# Editing a nanobody against Endonuclease I

The target was Endonuclease I from a Paracoccaceae bacterium, possibly a single domain of it: MLEYTIEHKYHPDFIKIINNKVIYLEAKGRFWDYPEYSKYIWIRKVLPEECELVFLFSDPYAPMPAAKKRKDGTKRSHAEWAKKNNFRWFSRDNLPDSWKDATD

The starting binder was a nanobody of 117 residues: QVQLQESGGGLVQAGGSLRLSCAASGSDIKYQQNGWYRQAPGKQRELVAVIIGEATAYADSVKGRFTISRDNAKNTVYLQMDSLRPEDTAVYYCNAPNLSPGRESYWGQGTQVTVSS

The site centred on the target's strands, where Ile15, Ile17, Val22 and Tyr24 offered a largely hydrophobic surface, bordered by loops and helices. The binder's second hypervariable loop, CDR2, lay against these strands. Its Gln33, in CDR1, hydrogen-bonded to target Tyr24, its Pro97, in CDR3, rested on target Pro48, and its framework reached target Asn20.

Numbering runs sequentially along each chain rather than by an antibody scheme. All structures and binding effects here were computed, not measured in a laboratory.

1. Changing tyrosine 31 to tryptophan, valine 50 to isoleucine and proline 97 to glycine in the binder weakened predicted binding. Trp31 reached target Lys9, and Ile50 traded target Ile17 for Ile15 as the pose shifted. Gly97 let go of target Pro48, a loss that binder Leu99 may not have made up for by moving onto that ring. The starting design stood.

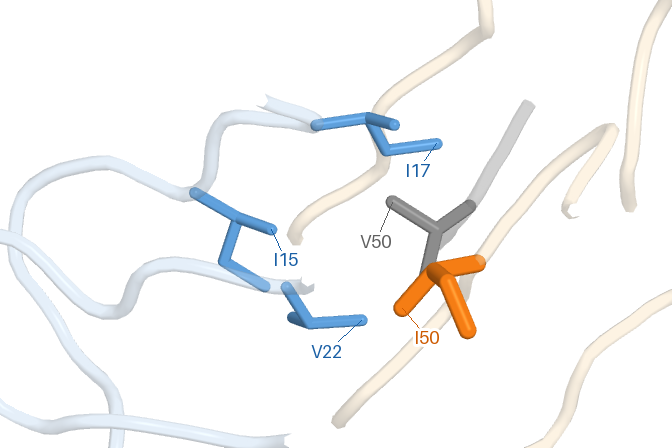
Valine 50 to isoleucine, with the old side chain gray, the new one orange, and target Ile15, Ile17 and Val22 blue. Here and below, any dashes link polar atoms that lie close in one sampled model; a bond that most other predictions lack is treated as absent in the text.

2. Computationally, the mutant carrying isoleucine 52 to lysine, serine 100 to glycine and glycine 102 to tyrosine bound favorably compared with the running best. In a shifted pose, Lys52 kept target Pro12, exchanged Ile15 for Tyr24 and hydrogen-bonded to the Glu7 backbone. Lysine plausibly suited this spot by combining a nonpolar stem with a polar tip. The other edited residues made little or no contact, while binder Asn98 gained target Val46 and Pro48. All three edits were kept.

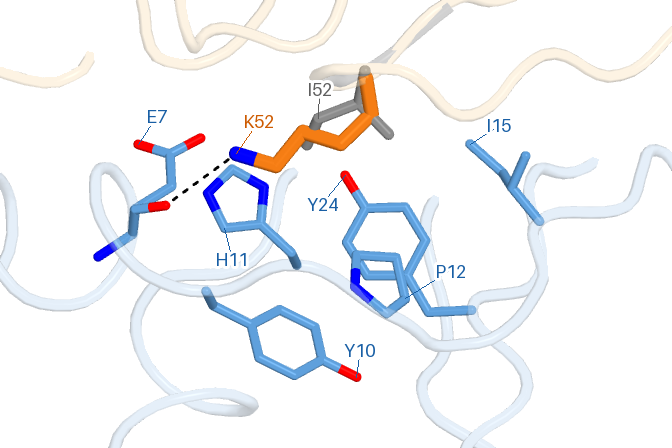
Isoleucine 52 to lysine, with target Glu7, Pro12, Ile15 and Tyr24.

3. Our calculations indicated that alanine 57 to isoleucine with alanine 59 to tyrosine strongly disfavored complex formation. Binder Ala57 had sat against target Ile15, Lys16 and Ile17, with Ala59 grazing Ile17. The mutant could not be placed reliably, so crowding against the strand was only a possible explanation. Both edits were dropped.

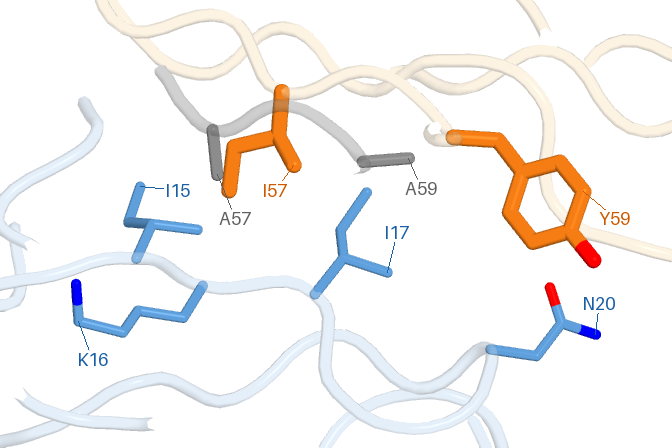
Alanine 57 to isoleucine and alanine 59 to tyrosine, with target Ile15, Lys16 and Ile17.

4. Alanine 55 to phenylalanine with arginine 103 to histidine weakened modelled binding. Phe55 added target Asp13 to its Ile15 contact, and His103 stayed on target Val46, but binder Lys52 lost its bond to target Glu7. The bulky phenyl ring may have disturbed CDR2, and neither edit was kept.

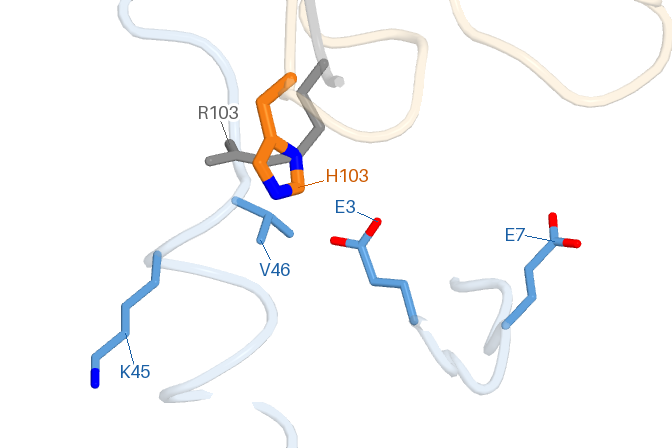
Arginine 103 to histidine, with target Glu3, Glu7, Lys45 and Val46.

5. Changing glutamine 33 to asparagine, lysine 52 to leucine and alanine 57 to glycine lowered predicted affinity. The shorter Asn33 still bonded to target Tyr24 but no longer nestled against it or Val22. Leu52 had no side-chain donor for target Glu7, and Gly57 only brushed the strand. Any of these losses could have mattered, and the running best stood.

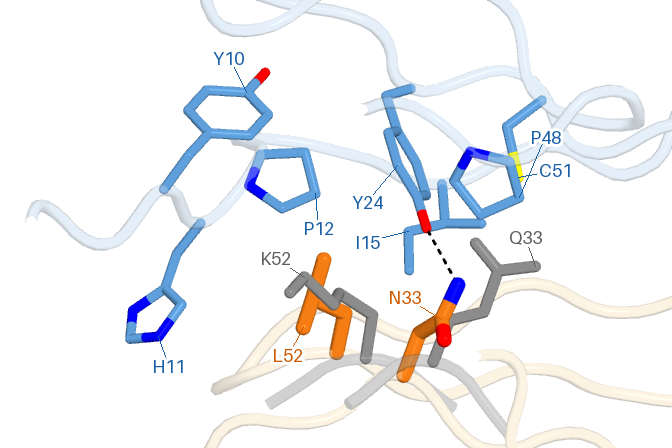
Lysine 52 to leucine and glutamine 33 to asparagine, with target Pro12, Ile15 and Tyr24.

6. Computationally, the mutant carrying tyrosine 58 to glutamate and proline 97 to leucine bound comparably to the running best. Position 58 stayed peripheral, and Leu97 covered target Pro48 as proline had. The pose shifted, with binder Lys52 bonding to target His11 instead of Glu7, and binder Asn98 losing its hold. Gains and losses apparently balanced, and the edits were left behind.

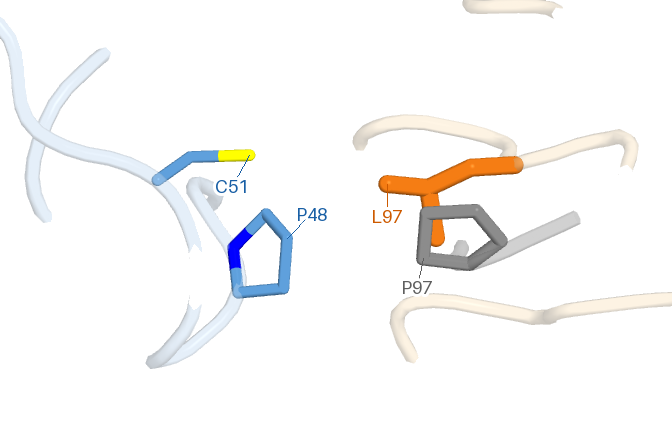
Proline 97 to leucine, with target Pro48 and Cys51.

7. Our calculations indicated that glycine 53 to proline with asparagine 98 to serine strongly disfavored the complex. Binder Asn98 had bonded to the target's Val46 backbone and leaned on Pro48, whereas neither new residue held a stable contact. Proline's rigid backbone may also have distorted CDR2, since neighbouring Lys52 lost its bond to target Glu7. The pair was discarded.

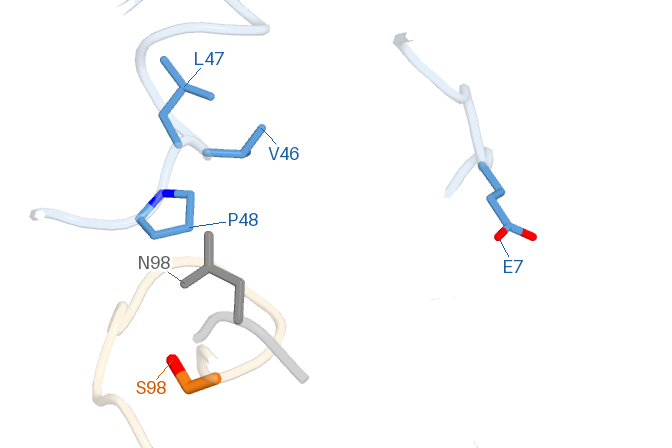
Asparagine 98 to serine, with target Val46, Leu47 and Pro48.

8. Alanine 57 to glycine with proline 97 to tyrosine improved predicted binding. Tyr97 lay against target Leu47 and Pro48 and hydrogen-bonded to the backbone of Val46 and Leu47, which leucine's side chain could not have done. The pose shifted, and binder Lys52 switched from target Glu7 to His11. Because Gly57 gave up packing, tyrosine seemed the likelier contributor, though it was not tested alone. Both edits went forward.

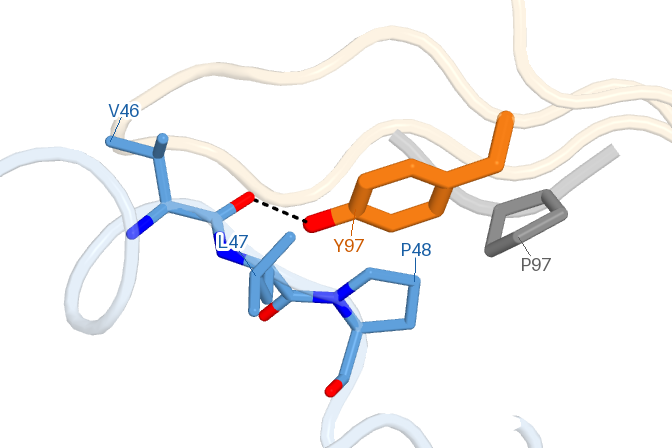
Proline 97 to tyrosine, with target Val46, Leu47 and Pro48.

9. Reverting lysine 52 to isoleucine and glycine 57 to alanine in the binder weakened computed binding. Ala57 regained the target strand, and Ile52 touched target Pro12, Ile15 and Tyr24, but lysine's hydrogen bonds to target His11 and the Tyr10 backbone disappeared. Those bonds may have been worth more than the added packing. Lys52 and Gly57 stayed.

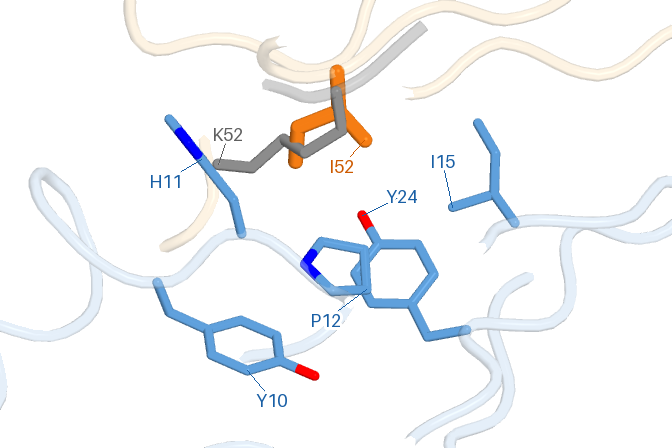
Lysine 52 to isoleucine, with target Tyr10, His11, Pro12, Ile15 and Tyr24.

10. Computationally, the mutant carrying tyrosine 58 to proline and arginine 103 to lysine bound more favorably than the running best. Their own contacts did not explain it: Pro58 still skimmed target Ile17, and Lys103 kept arginine's bonds to the backbone of target Lys45 and Leu47. Nearby, however, binder Ala59 settled on target Ile17, and binder Asp60 formed a salt bridge with target Lys16, despite nearing the like-charged Asp101. Proline may have positioned this stretch. Both edits were retained.

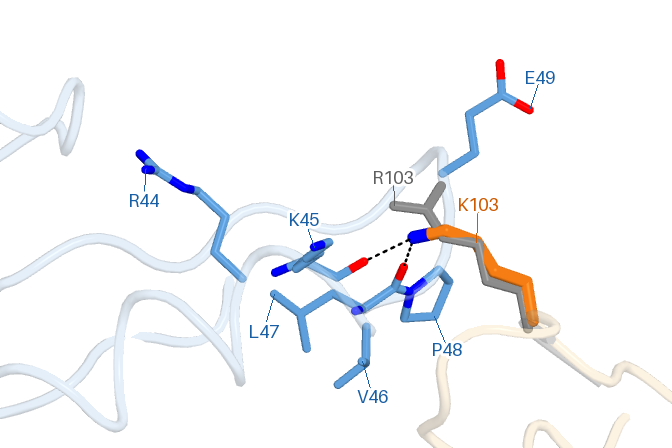
Arginine 103 to lysine, with target Lys45, Val46 and Leu47.

11. Our calculations indicated that alanine 59 to glutamate with leucine 99 to glutamate disfavored complex formation. Glu59 still met target Ile17, but Glu99 left target Val46 and Leu47, which leucine had lightly touched, and binder Tyr97 lost its bonds to both. A charge beside that nonpolar patch may have unsettled CDR3. The edits were set aside.

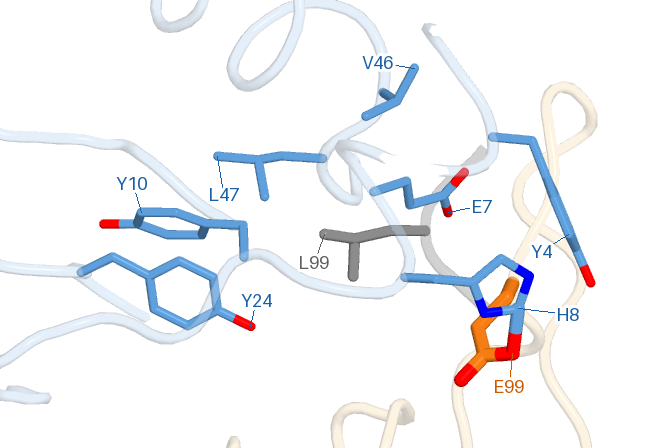
Leucine 99 to glutamate, with target Glu7, His8, Val46 and Leu47.

12. Leucine 99 to aspartate with proline 101 to glycine weakened predicted binding. Asp99 made only glancing contacts, Gly101 gave up proline's packing against target Trp42, and binder Tyr97 again lost its bonds to the target backbone. The repeat cast suspicion on an acid at position 99, although a looser loop could also have contributed. Neither edit was kept.

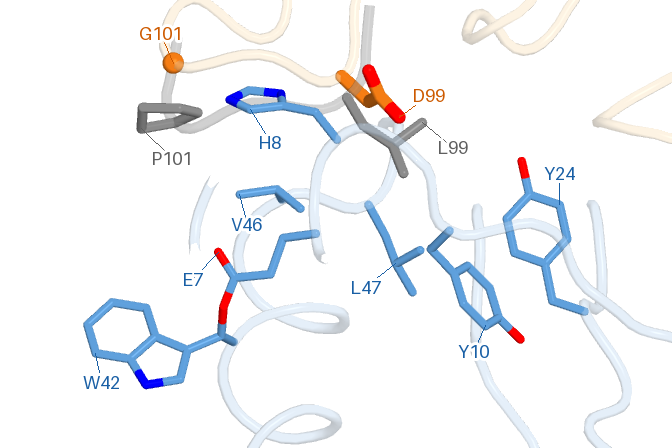
Leucine 99 to aspartate and proline 101 to glycine, with target Glu7, His8, Trp42 and Val46.

13. Changing alanine 55 to leucine, proline 58 to leucine and leucine 99 to isoleucine reduced expected affinity. Leu55 added target His11, Ile99 pressed against target Val46 and Leu47, and Leu58 remained marginal. Yet binder Lys52 lost target His11, Pro12 and Tyr24. As with phenylalanine, bulk at position 55 seemed to come at the lysine's expense. The running best held.

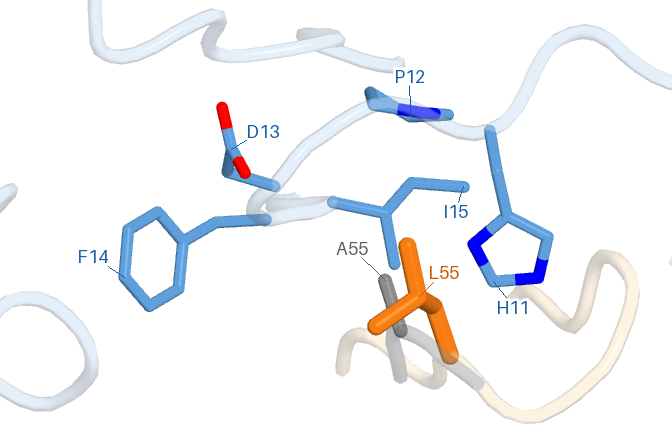
Alanine 55 to leucine, with target His11, Pro12, Phe14 and Ile15.

14. Computationally, the mutant carrying tyrosine 31 to arginine and valine 50 to methionine bound about as well as the running best. Arg31 kept target His8 and added a bond to the Glu7 backbone, while Met50 covered target Ile15 and Val22 as valine had. Binder Tyr97 and Gly100 lost bonds to target Leu47 and Val46, respectively, perhaps cancelling the gain. The edits were not adopted.

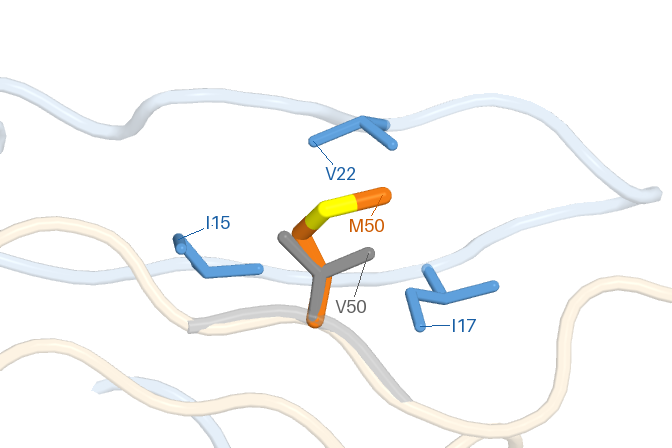
Valine 50 to methionine, with target Ile15, Ile17 and Val22.

15. Our calculations indicated that glutamine 33 to asparagine, lysine 52 to leucine and glutamate 104 to proline strongly disfavored binding. Asn33 lost target Tyr24, and Leu52 kept lysine's packing without its bonds to target Tyr10 and His11. Position 104 had no lasting contact before or after, but proline may have reshaped CDR3, where Tyr97 lost its bond to target Val46. All three were dropped.

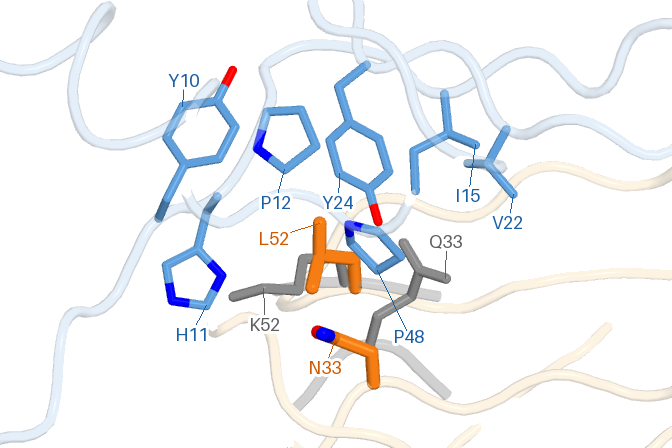
Lysine 52 to leucine and glutamine 33 to asparagine, with target Tyr10, His11, Pro12 and Tyr24.

16. Alanine 55 to glycine, leucine 99 to methionine and glycine 100 to tyrosine greatly weakened modelled binding. Gly55 surrendered alanine's packing against target Pro12, Phe14 and Ile15. Met99 reached target Ile6, Glu7 and Val46, while Tyr100 exchanged glycine's backbone bond with target Val46 for contacts with Met1, Glu3 and Tyr4. These new contacts apparently could not replace the old ones, and the mutant was discarded.

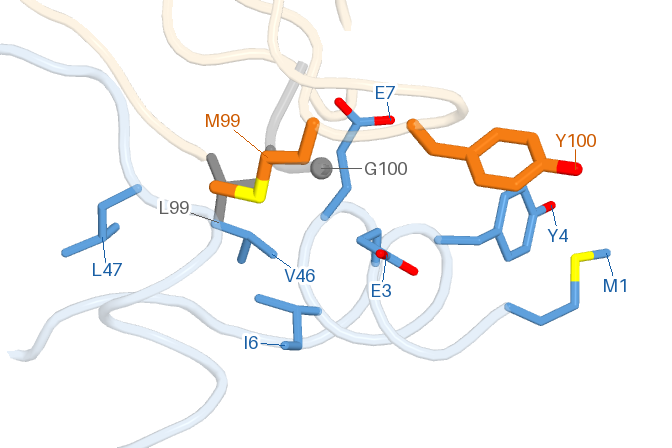
Leucine 99 to methionine and glycine 100 to tyrosine, with target Met1, Tyr4, Glu7 and Val46.

The best design overall was mutant 10, predicted to bind far better than the start through a confidently modelled interface. It carried Lys52, Gly57, Pro58, Tyr97, Gly100, Tyr102 and Lys103: QVQLQESGGGLVQAGGSLRLSCAASGSDIKYQQNGWYRQAPGKQRELVAVIKGEATGPADSVKGRFTISRDNAKNTVYLQMDSLRPEDTAVYYCNAYNLGPYKESYWGQGTQVTVSS

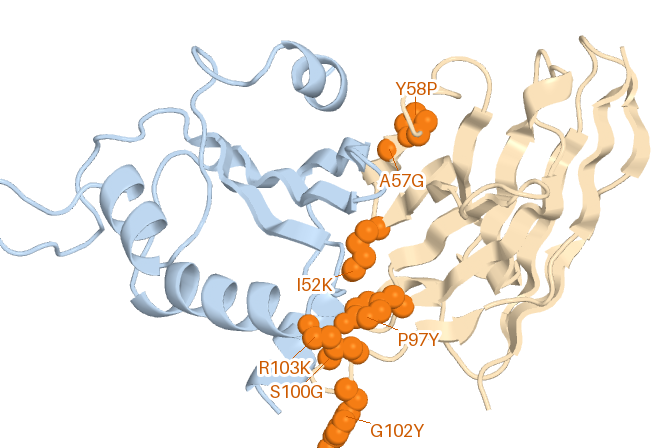
The final complex, with the target pale blue, the binder pale orange and side chains that differ from the start as orange spheres.

Against this target, the predictions favored compact packing on the strands, flanked by hydrogen bonds to exposed backbone. In the binder, that meant lysine at 52 to reach target Tyr10 and His11, tyrosine at 97 to engage target Val46 through Pro48, and glutamine at 33 for target Tyr24. Binder Val50, Ala55 and Ala59 supplied nonpolar packing, Pro101 covered target Trp42, and Gly100 and Lys103 bonded to the target backbone. Framework Asp60 and Lys63 paired with target Lys16 and Asp101.

Because edits came in groups, individual preferences remained inferences. The predictions argued against a purely hydrophobic residue at binder position 52, a shorter amide at 33, bulk or glycine at 55, large residues at 57 and 59 together, and acids at 99. Above all, they favored preserving the hydrogen bonds of Lys52 and Tyr97 over adding contacts at their expense.